The target is a DUF6916 domain-containing protein from Roseovarius: MKLTAALFEPHVGEDIIVHLDDGTPFPLKLENVNRATGPTAQGPDTDAADCTVFSLGLAGPPQPVIKALTYPMTLPGHDPIHLFISPHAQDDDATYYNIAVT

The starting binder is a nanobody, numbered sequentially along its chain, as is the target: QVQLQESGGGSVQPGGSLTLSCAASGYTFSEYTMGWFRQAPGKENEGVAAIYSLFGGTTYADSVKGRFTISRDNAKDTVYLRMNSLKPEDTAIYYCASIKFGYRGGPDEYYWGQGTQVTVSS

Here is the predicted structure of the unmutated complex.
């Protein structure tokens, strides 16, 4: 099944469960879905419902920081999917992760 | 202001290799995720590879896994895409992007280069 931005957008504000290598569920809050903009707009205005190039911004606790890897993840109401996730920023309140979906 | 300049594109026979470079200026390069995207004629923009600033993780599109390698040299403010085992379907304009992923509810910010053409044909 091809992943689209529209699959994730209803779940902004909810947790995506990352399943760590030892089986530990690691909830990350889905903060945003960012549809990629290309260097040039192409074609007529198209419905964004099928956007397949996007990123997910997620937040977790400041510690622990999970390693950049592909993990099984559970999105509410869906079968587990495997996505690469990486930390990309950190402050006193959170570690922020990104999943770039291509 | 952020400036990105791709180079290393060209024509190559199927099975050949090319390395693309992207020189960056106007910002603190080491703090940004760098990515390569491509657009073939009549097709949508496709993410190819990214290399994250924090911890250095890399990700690849399934279509290029095992053939392409992204790397970065923070001392030279340059990101590379080494492309091996090239196929005609890899023909596209390749764009470098400097990416600040959103956090705290903010949007992603993309800064794009001008593109470099890669053509794979007999």
């Amino acid at each position: 099944m091809k992943l689209t931005a529209a699959l994730f957008e209803p779940h902004v504000g909810e947790d995506i469960i990352v399943h760590l290598d030892d089986g530990t569920p690691f909830p990350l809050k889905l903060e945003n879905v960012n549809r990629a903009t290309g260097p040039t707009a192409q074609g007529p205005d198209t419905d964004a419902a099928d956007c397949t190039v996007f990123s997910l911004g997620l937040a977790g606790p400041p510690q622990p920081v999970i390693k950049a890897l592909t993990y099984p993840m559970t999105l509410p109401g869906h079968d587990p999917i495997h996505l690469f996730i990486s930390p990309h920023a950190q402050d006193d309140d959170a570690t922020y992760y990104n999943i770039a979906v291509t | 202001q952020v400036q990105l300049q791709e180079s290393g594109g060209g024509s190559v026979q199927p099975g050949g290799s090319l390395t693309l470079s992207c020189a960056a200026s106007g910002y603190t390069f080491s703090e940004y995720t760098m990515g390569w995207f491509r657009q073939a004629p009549g097709k949508e923009n496709e993410g190819v590879a990214a290399i994250y600033s924090l911890f250095g993780g890399t990700t690849y599109a399934d279509s290029v896994k095992g053939r392409f390698t992204i790397s970065r040299d923070n001392a030279k403010d340059t990101v590379y895409l080494r492309m091996n085992s090239l196929k005609p379907e890899d023909t596209a304009i390749y764009y470098c992007a400097s990416i600040k992923f959103g956090y705290r509810g903010g949007p992603d910010e993309y800064y794009w280069g001008q593109g470099t053409q890669v053509t794979v044909s007999s």

All structures and changes in binding described here are computational predictions, unconfirmed by measurement.

## Candidate 1

Could Ser53Asn with Pro107Tyr weaken the binder's predicted interaction with the target? Unlikely; it should stay similar. The substitutions lie in the binding loops CDR2 and CDR3, respectively. Neither the starting design nor this candidate docks convincingly, so there are no reliable contacts to compare. The start remains the parent sequence, on which the next candidate is built.

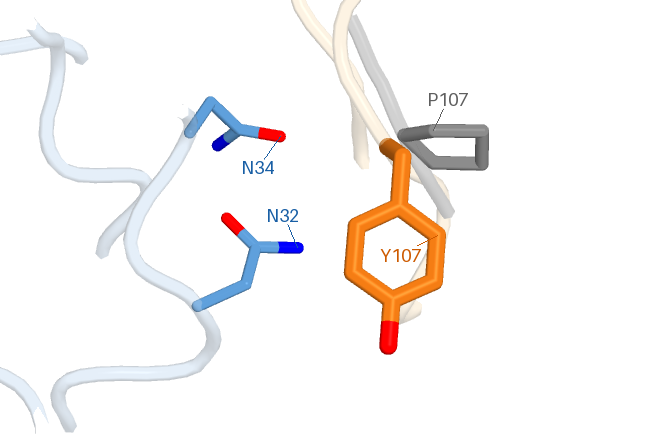
Pro107Tyr with target Asn32 and Asn34, showing the old side chain in gray, the new one in orange and target residues in blue. The close-ups each come from a single predicted structure, whose polar contacts are dashed; the text counts only contacts that most of the models share.

## Candidate 2

Does the Leu54Met variant gain or lose predicted affinity? Neither; it is about unchanged. Exchanging one hydrophobic CDR2 side chain for another leaves the binder's placement uncertain, and Leu54 stays.

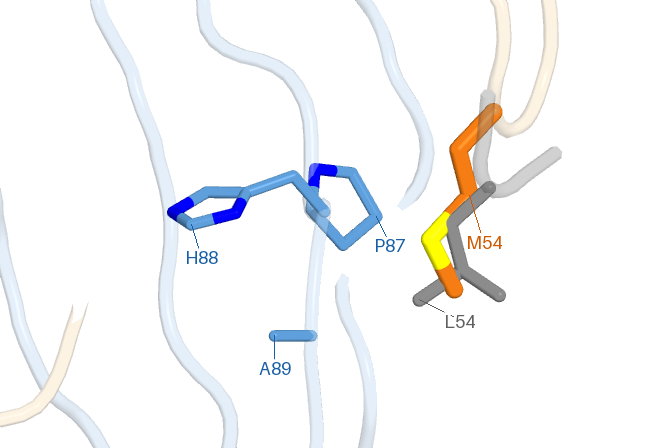
Leu54Met with target Pro87, His88 and Ala89.

## Candidate 3

Would ordering Leu54Arg with Phe55His give a better binder? Yes, a better one is predicted, and it becomes the parent sequence. A credible binding arrangement now emerges. In CDR2, Arg54 rests against target His88 and hydrogen-bonds to its backbone, while His55 only grazes target Ala68 and Ser86. Arginine offers hydrogen-bond donors that leucine and methionine lack, which may help, but the gain belongs to the pair.

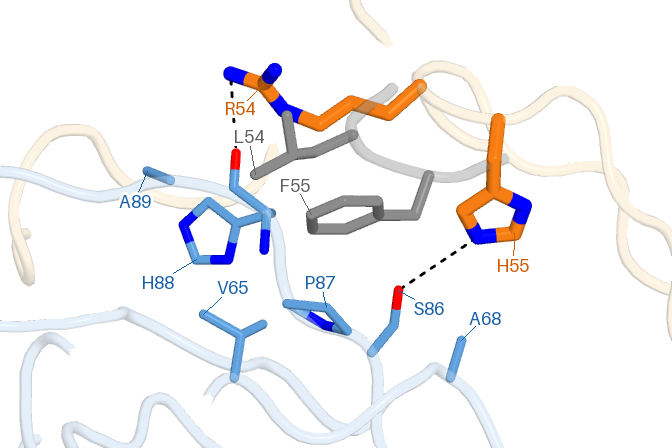
Leu54Arg and Phe55His with target Ala68, Ser86, Pro87 and His88.

## Candidate 4

Could Tyr103Gln with Gly106Leu, both in CDR3, give a tighter hold? Yes, the modelled hold is tighter, and both are carried forward. Position 103 has no consistent target contact before or after. Gly106 only brushed target Asn32, whereas Leu106 lies against target Glu31, Gly57 and Tyr96. Filling that space plausibly helps, though leucine is not tested alone.

Elsewhere, binder Thr33 gains a hydrogen bond to target Asn98, and binder Tyr52 gains packing against target Asn98 and Ile99. Binder Phe37 and Gly47 let go of target Thr102, and binder Glu44 leaves target Lys2.

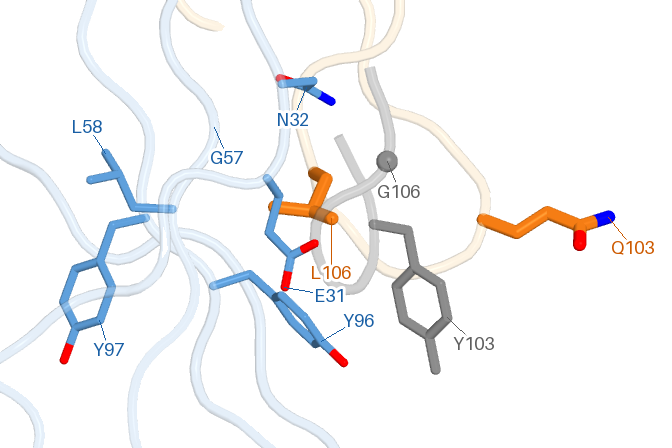
Gly106Leu and Tyr103Gln with target Glu31, Asn32, Gly57 and Tyr96, the old binder overlaid on the new pose.

## Candidate 5

Could Tyr52Pro with Gly105Arg weaken the interaction? Yes, it is predicted to be far weaker, so neither is kept. In the parent sequence, Tyr52 of CDR2 packs against target Phe84, Ser86, Asn98, Ile99 and Ala100 and hydrogen-bonds to the Ala100 backbone. Gly105 of CDR3 skims target His88, Ala89 and Tyr96. The candidate has no dependable placement. Proline cannot match tyrosine's reach, and arginine may crowd the space beside glycine.

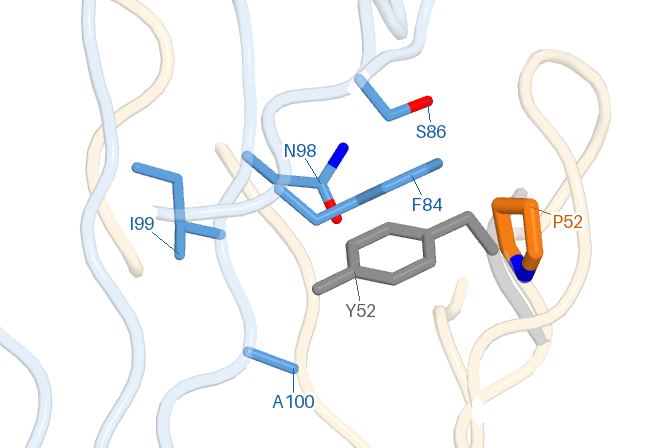
Tyr52Pro overlaid on the earlier pose, with target Phe84, Ser86 and Asn98 to Ala100.

## Candidate 6

Does Phe101Met gain or lose affinity? It loses predicted affinity, and Phe101 stays. Both side chains at this CDR3 position contact target His88 and Asn98. Binder Pro107 picks up target Ser55, while binder Tyr52 loses target Ile99. A flat, rigid ring may fit this spot better than a flexible chain does.

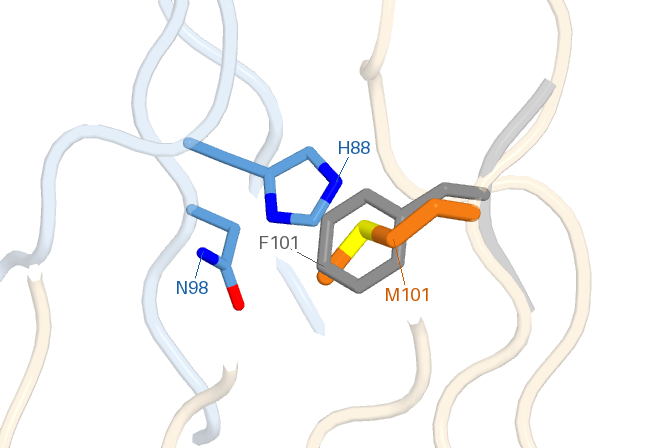
Phe101Met with target His88 and Asn98.

## Candidate 7

Would Tyr52Trp with Leu106Phe make a better binder? No, the prediction is for a much worse one, and the parent sequence stands. The binder no longer docks reliably, leaving no clear replacement for the Tyr52 contacts or for Leu106 against target Glu31, Gly57 and Tyr96. Both substitutions add bulk, so either might overfill its site.

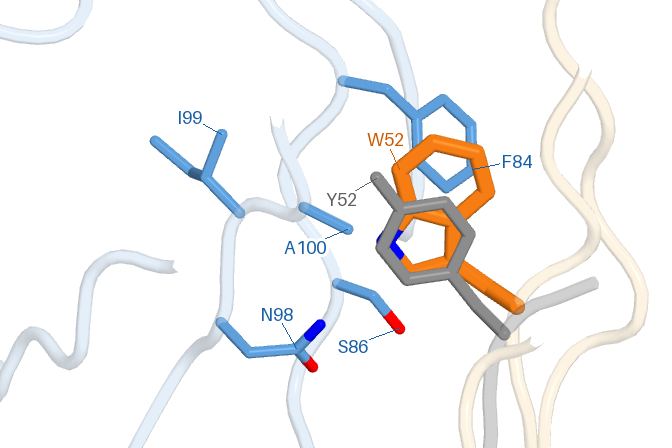
Tyr52Trp with target Phe84, Ser86 and Asn98 to Ala100.

## Candidate 8

Could Tyr52Asp with Thr59Trp tighten the hold? No, the computed hold is far looser, and both are dropped. In CDR2, Trp59 meets target Phe84 as threonine did. The short, charged Asp52 only grazes target Ser86 and His88, giving up tyrosine's broad packing and hydrogen bond, which is the likelier cause. Binder Arg104 also loses its salt bridge to target Asp91 and hydrogen bond to target Tyr96, and binder Trp112 loses its hydrogen bond to the target Thr37 backbone.

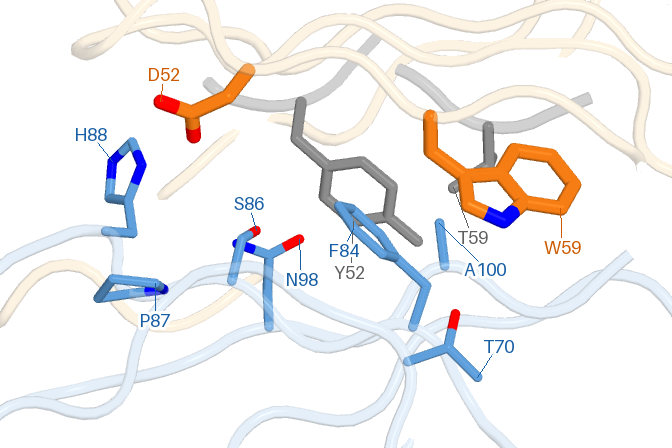
Tyr52Asp and Thr59Trp with target Phe84, Ser86, His88, Asn98 and Ala100.

## Candidate 9

Could Tyr52Phe with Phe101Trp weaken the interaction? Yes, the predicted weakening is large, and neither is retained. Both positions stay aromatic, yet the binder's placement becomes uncertain. Phe52 lacks the hydroxyl that presumably bonds to the target Ala100 backbone, and Trp101 may be too large beside target His88 and Asn98. The two effects cannot be separated.

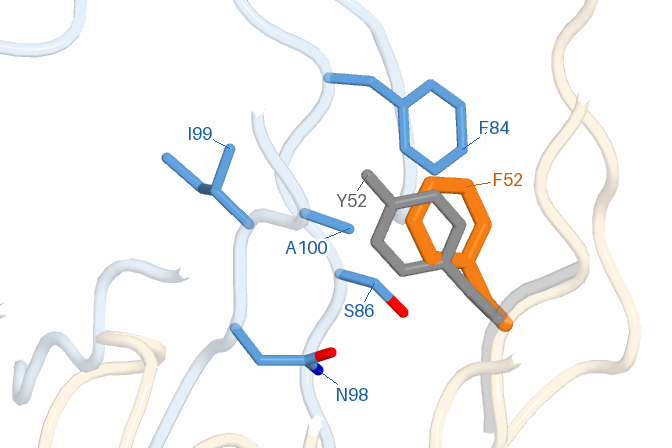
Tyr52Phe overlaid on the earlier pose, with target Phe84, Ser86 and Asn98 to Ala100.

## Candidate 10

Does Asp108Leu gain or lose affinity? It is expected to lose a great deal, so Asp108 stays. Either side chain at this CDR3 position makes only glancing contact with target Asn34, and binder Asn45 even gains packing against target Pro44. The contacts do not explain the loss.

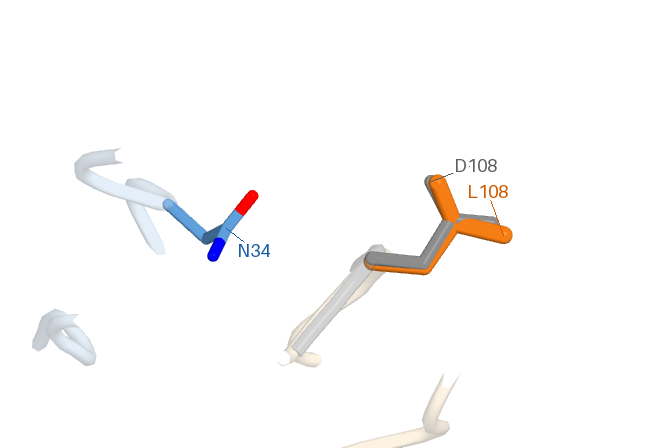
Asp108Leu with target Asn34.

## Candidate 11

Would ordering Ile99Met give a better binder? Yes, a better one is predicted, and it becomes the parent sequence. In CDR3, Ile99 packs against target Ser55 and Ala100; Met99 keeps these and also reaches target Asn98. The longer, unbranched side chain probably follows the surface of these strands more closely. Binder Asn45 also gains contact with target Pro44, but it does so with Asp108Leu too, making that a weaker explanation.

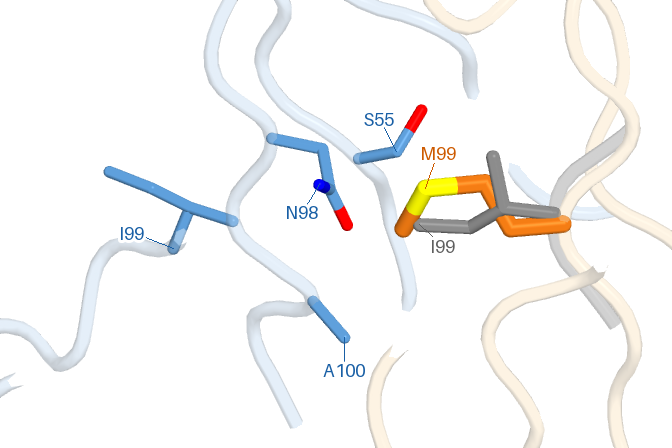
Ile99Met with target Ser55 and Asn98 to Ala100.

## Candidate 12

Could Ser53His with Arg104Tyr give a tighter hold? No, the modelled hold is much looser, and the parent sequence is unchanged. Ser53 of CDR2 hydrogen-bonds to target His88. Arg104 of CDR3 forms a salt bridge with target Asp91 and both stacks against and hydrogen-bonds to target Tyr96. The candidate finds no convincing pose. Tyrosine cannot supply the positive charge, and histidine may be too bulky for serine's place.

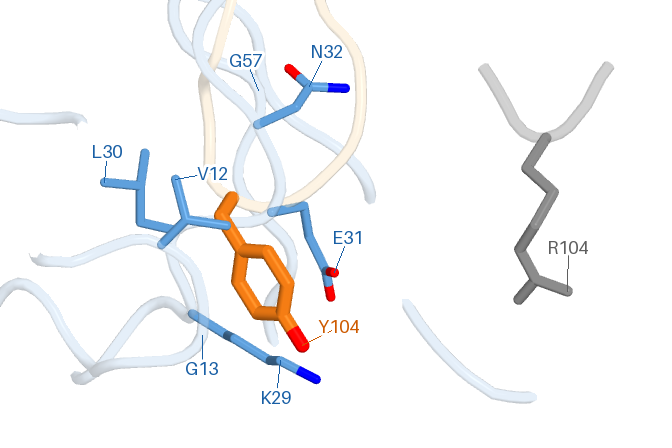
Arg104Tyr overlaid on the earlier pose, with target Lys29 to Asn32 and Gly57.

## Candidate 13

Could Thr33Arg with Ser53Arg weaken the interaction? Yes, it should be far weaker, and both are set aside. Thr33 of CDR1 hydrogen-bonds to target Asn98, whereas Arg33 merely brushes target Asn98 and Ala100. Arg53 loses serine's bond to target His88 and finds no lasting partner. Short hydroxyl side chains seem better matched to these distances.

Binder Asn45 also loses packing against target Pro44 and Val53, and binder Tyr52 against target Asn98. New contacts from binder Gly47 to target Thr102 and binder Pro107 to target Ser55 apparently do not compensate.

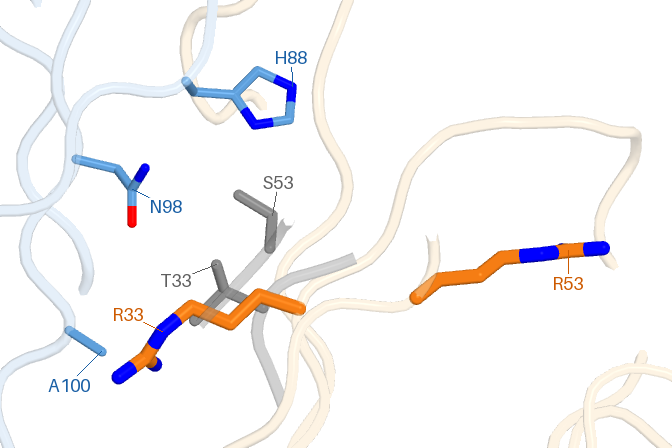
Thr33Arg and Ser53Arg with target His88, Asn98 and Ala100.

## Candidate 14

Does Glu31Leu with Tyr52Asn gain or lose affinity? Predicted affinity falls sharply, and neither is adopted. The candidate cannot be placed with confidence. Binder Glu31, in CDR1, has only slight contact with target His88, so suspicion falls mainly on position 52, where asparagine lacks the ring and reach of tyrosine.

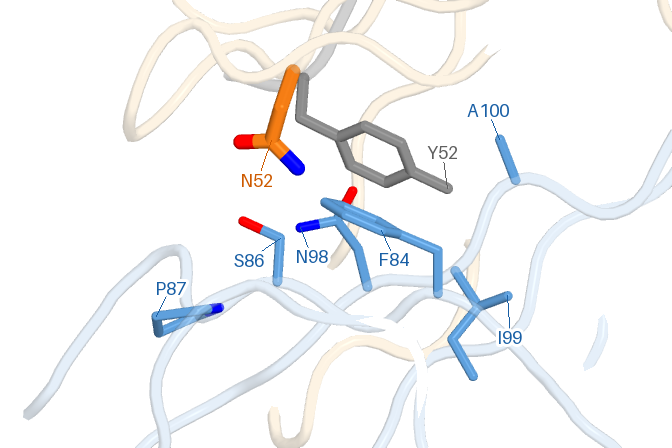
Tyr52Asn overlaid on the earlier pose, with target Phe84, Ser86 and Asn98 to Ala100.

## Candidate 15

Would Arg104Lys with Tyr111Asn make a better binder? No, a far worse one is expected, and the parent sequence stays. No reliable pose remains. Lysine keeps the charge that suits target Asp91 but lacks arginine's flat guanidinium group for engaging target Tyr96. Asn111 removes a CDR3 ring that lies along target Thr37, Gly38 and Pro39. Either loss could be responsible.

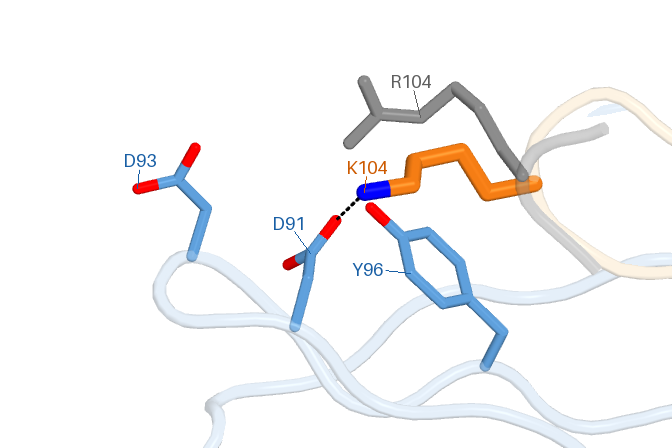
Arg104Lys with target Asp91, Asp93 and Tyr96.

## Candidate 16

Could Phe101Tyr with Arg104Tyr tighten the hold? No, it is predicted to loosen greatly, and both are discarded. Docking again becomes uncertain. Losing the salt bridge to target Asp91 is a plausible cause, although the added hydroxyl at binder position 101 could also fit poorly beside target His88 and Asn98.

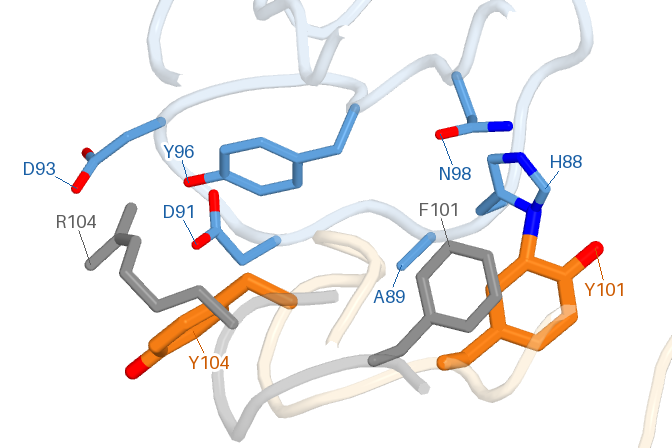
Arg104Tyr and Phe101Tyr with target His88, Asp91, Tyr96 and Asn98.

## Candidate 17

Could Phe101Pro weaken the interaction? Yes, severely in the prediction, so Phe101 is retained. Unlike methionine, which still reached target His88 and Asn98, proline leaves the binder without a credible pose. It removes the aromatic ring and constrains the backbone, possibly distorting CDR3.

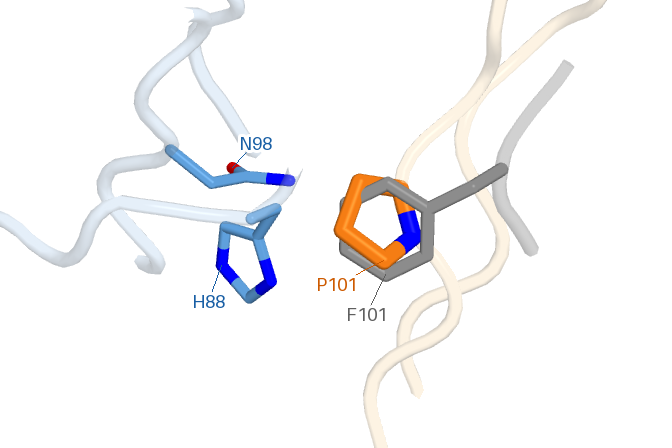
Phe101Pro with target His88 and Asn98.

## Candidate 18

Does Gly105Glu with Tyr111Phe gain or lose affinity? The computed loss is large, and neither is carried forward. The binder's position is again unresolved. Phe111 keeps a ring that could lie along target Thr37 to Pro39, while Glu105 adds bulk and charge where glycine skims target His88, Ala89 and Tyr96. Position 105 may have little room, consistent with the Arg105 candidate, but the lost tyrosine hydroxyl could matter too.

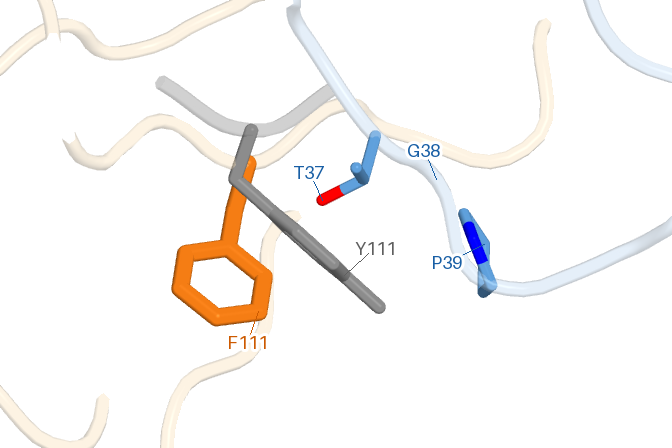
Tyr111Phe overlaid on the earlier pose, with target Thr37, Gly38 and Pro39.

## Candidate 19

Would ordering Arg54Tyr with Thr59Ser give a better binder? No, a much worse one is predicted, and the parent sequence stands. Ser59 still contacts target Phe84. Tyr54 packs against target Pro87 and His88 but lacks arginine's hydrogen bond to the His88 backbone. This suggests that packing alone is insufficient here, though the smaller Ser59 may contribute.

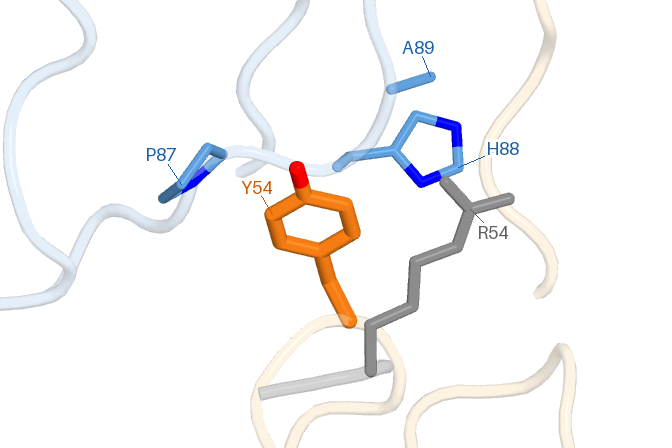
Arg54Tyr with target Pro87, His88 and Ala89.

## The resulting design

Candidate 11 is the best overall, carrying Leu54Arg, Phe55His, Ile99Met, Tyr103Gln and Gly106Leu. It is predicted to bind far better than the start, with a confidently modelled interface.

Its sequence is: QVQLQESGGGSVQPGGSLTLSCAASGYTFSEYTMGWFRQAPGKENEGVAAIYSRHGGTTYADSVKGRFTISRDNAKDTVYLRMNSLKPEDTAIYYCASMKFGQRGLPDEYYWGQGTQVTVSS

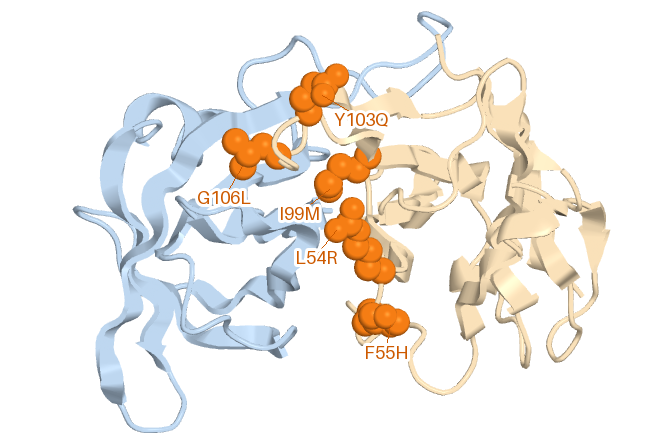
The final complex, with the target in pale blue, the binder in pale orange and side chains that differ from the start as orange spheres.

## What the predictions favor

The predictions favor close packing across the target's strands around His88 and Tyr96 to Ala100. In the binder, this means tyrosine at 52 for its ring and hydrogen bond, flexible methionine at 99, phenylalanine at 101 and leucine at 106. Single substitutions support the choices at 99 and 101, while the evidence at 52 and 106 comes from pairs.

The favored polar contacts, also inferred from paired substitutions, use the binder's short Thr33 and Ser53 to reach target Asn98 and His88. Its longer Arg54 and Arg104 reach the target His88 backbone and target Asp91 and Tyr96, respectively.

Binder Tyr110, Tyr111 and Trp112 cover the target loop around Thr37, with Tyr110 and Trp112 bonding to it backbone to backbone. Framework residues Phe37, Asn45 and Tyr95 meet target Pro44. Of these binder residues, only Tyr111 is varied, so their importance rests mostly on the modelled structure.

The predictions argue against replacing binder Tyr52 or either of those arginines, enlarging positions 33, 53 or 105, and placing methionine or proline at 101. They also favor keeping Asp108, whose replacement by leucine is costly even though it has little contact with the target.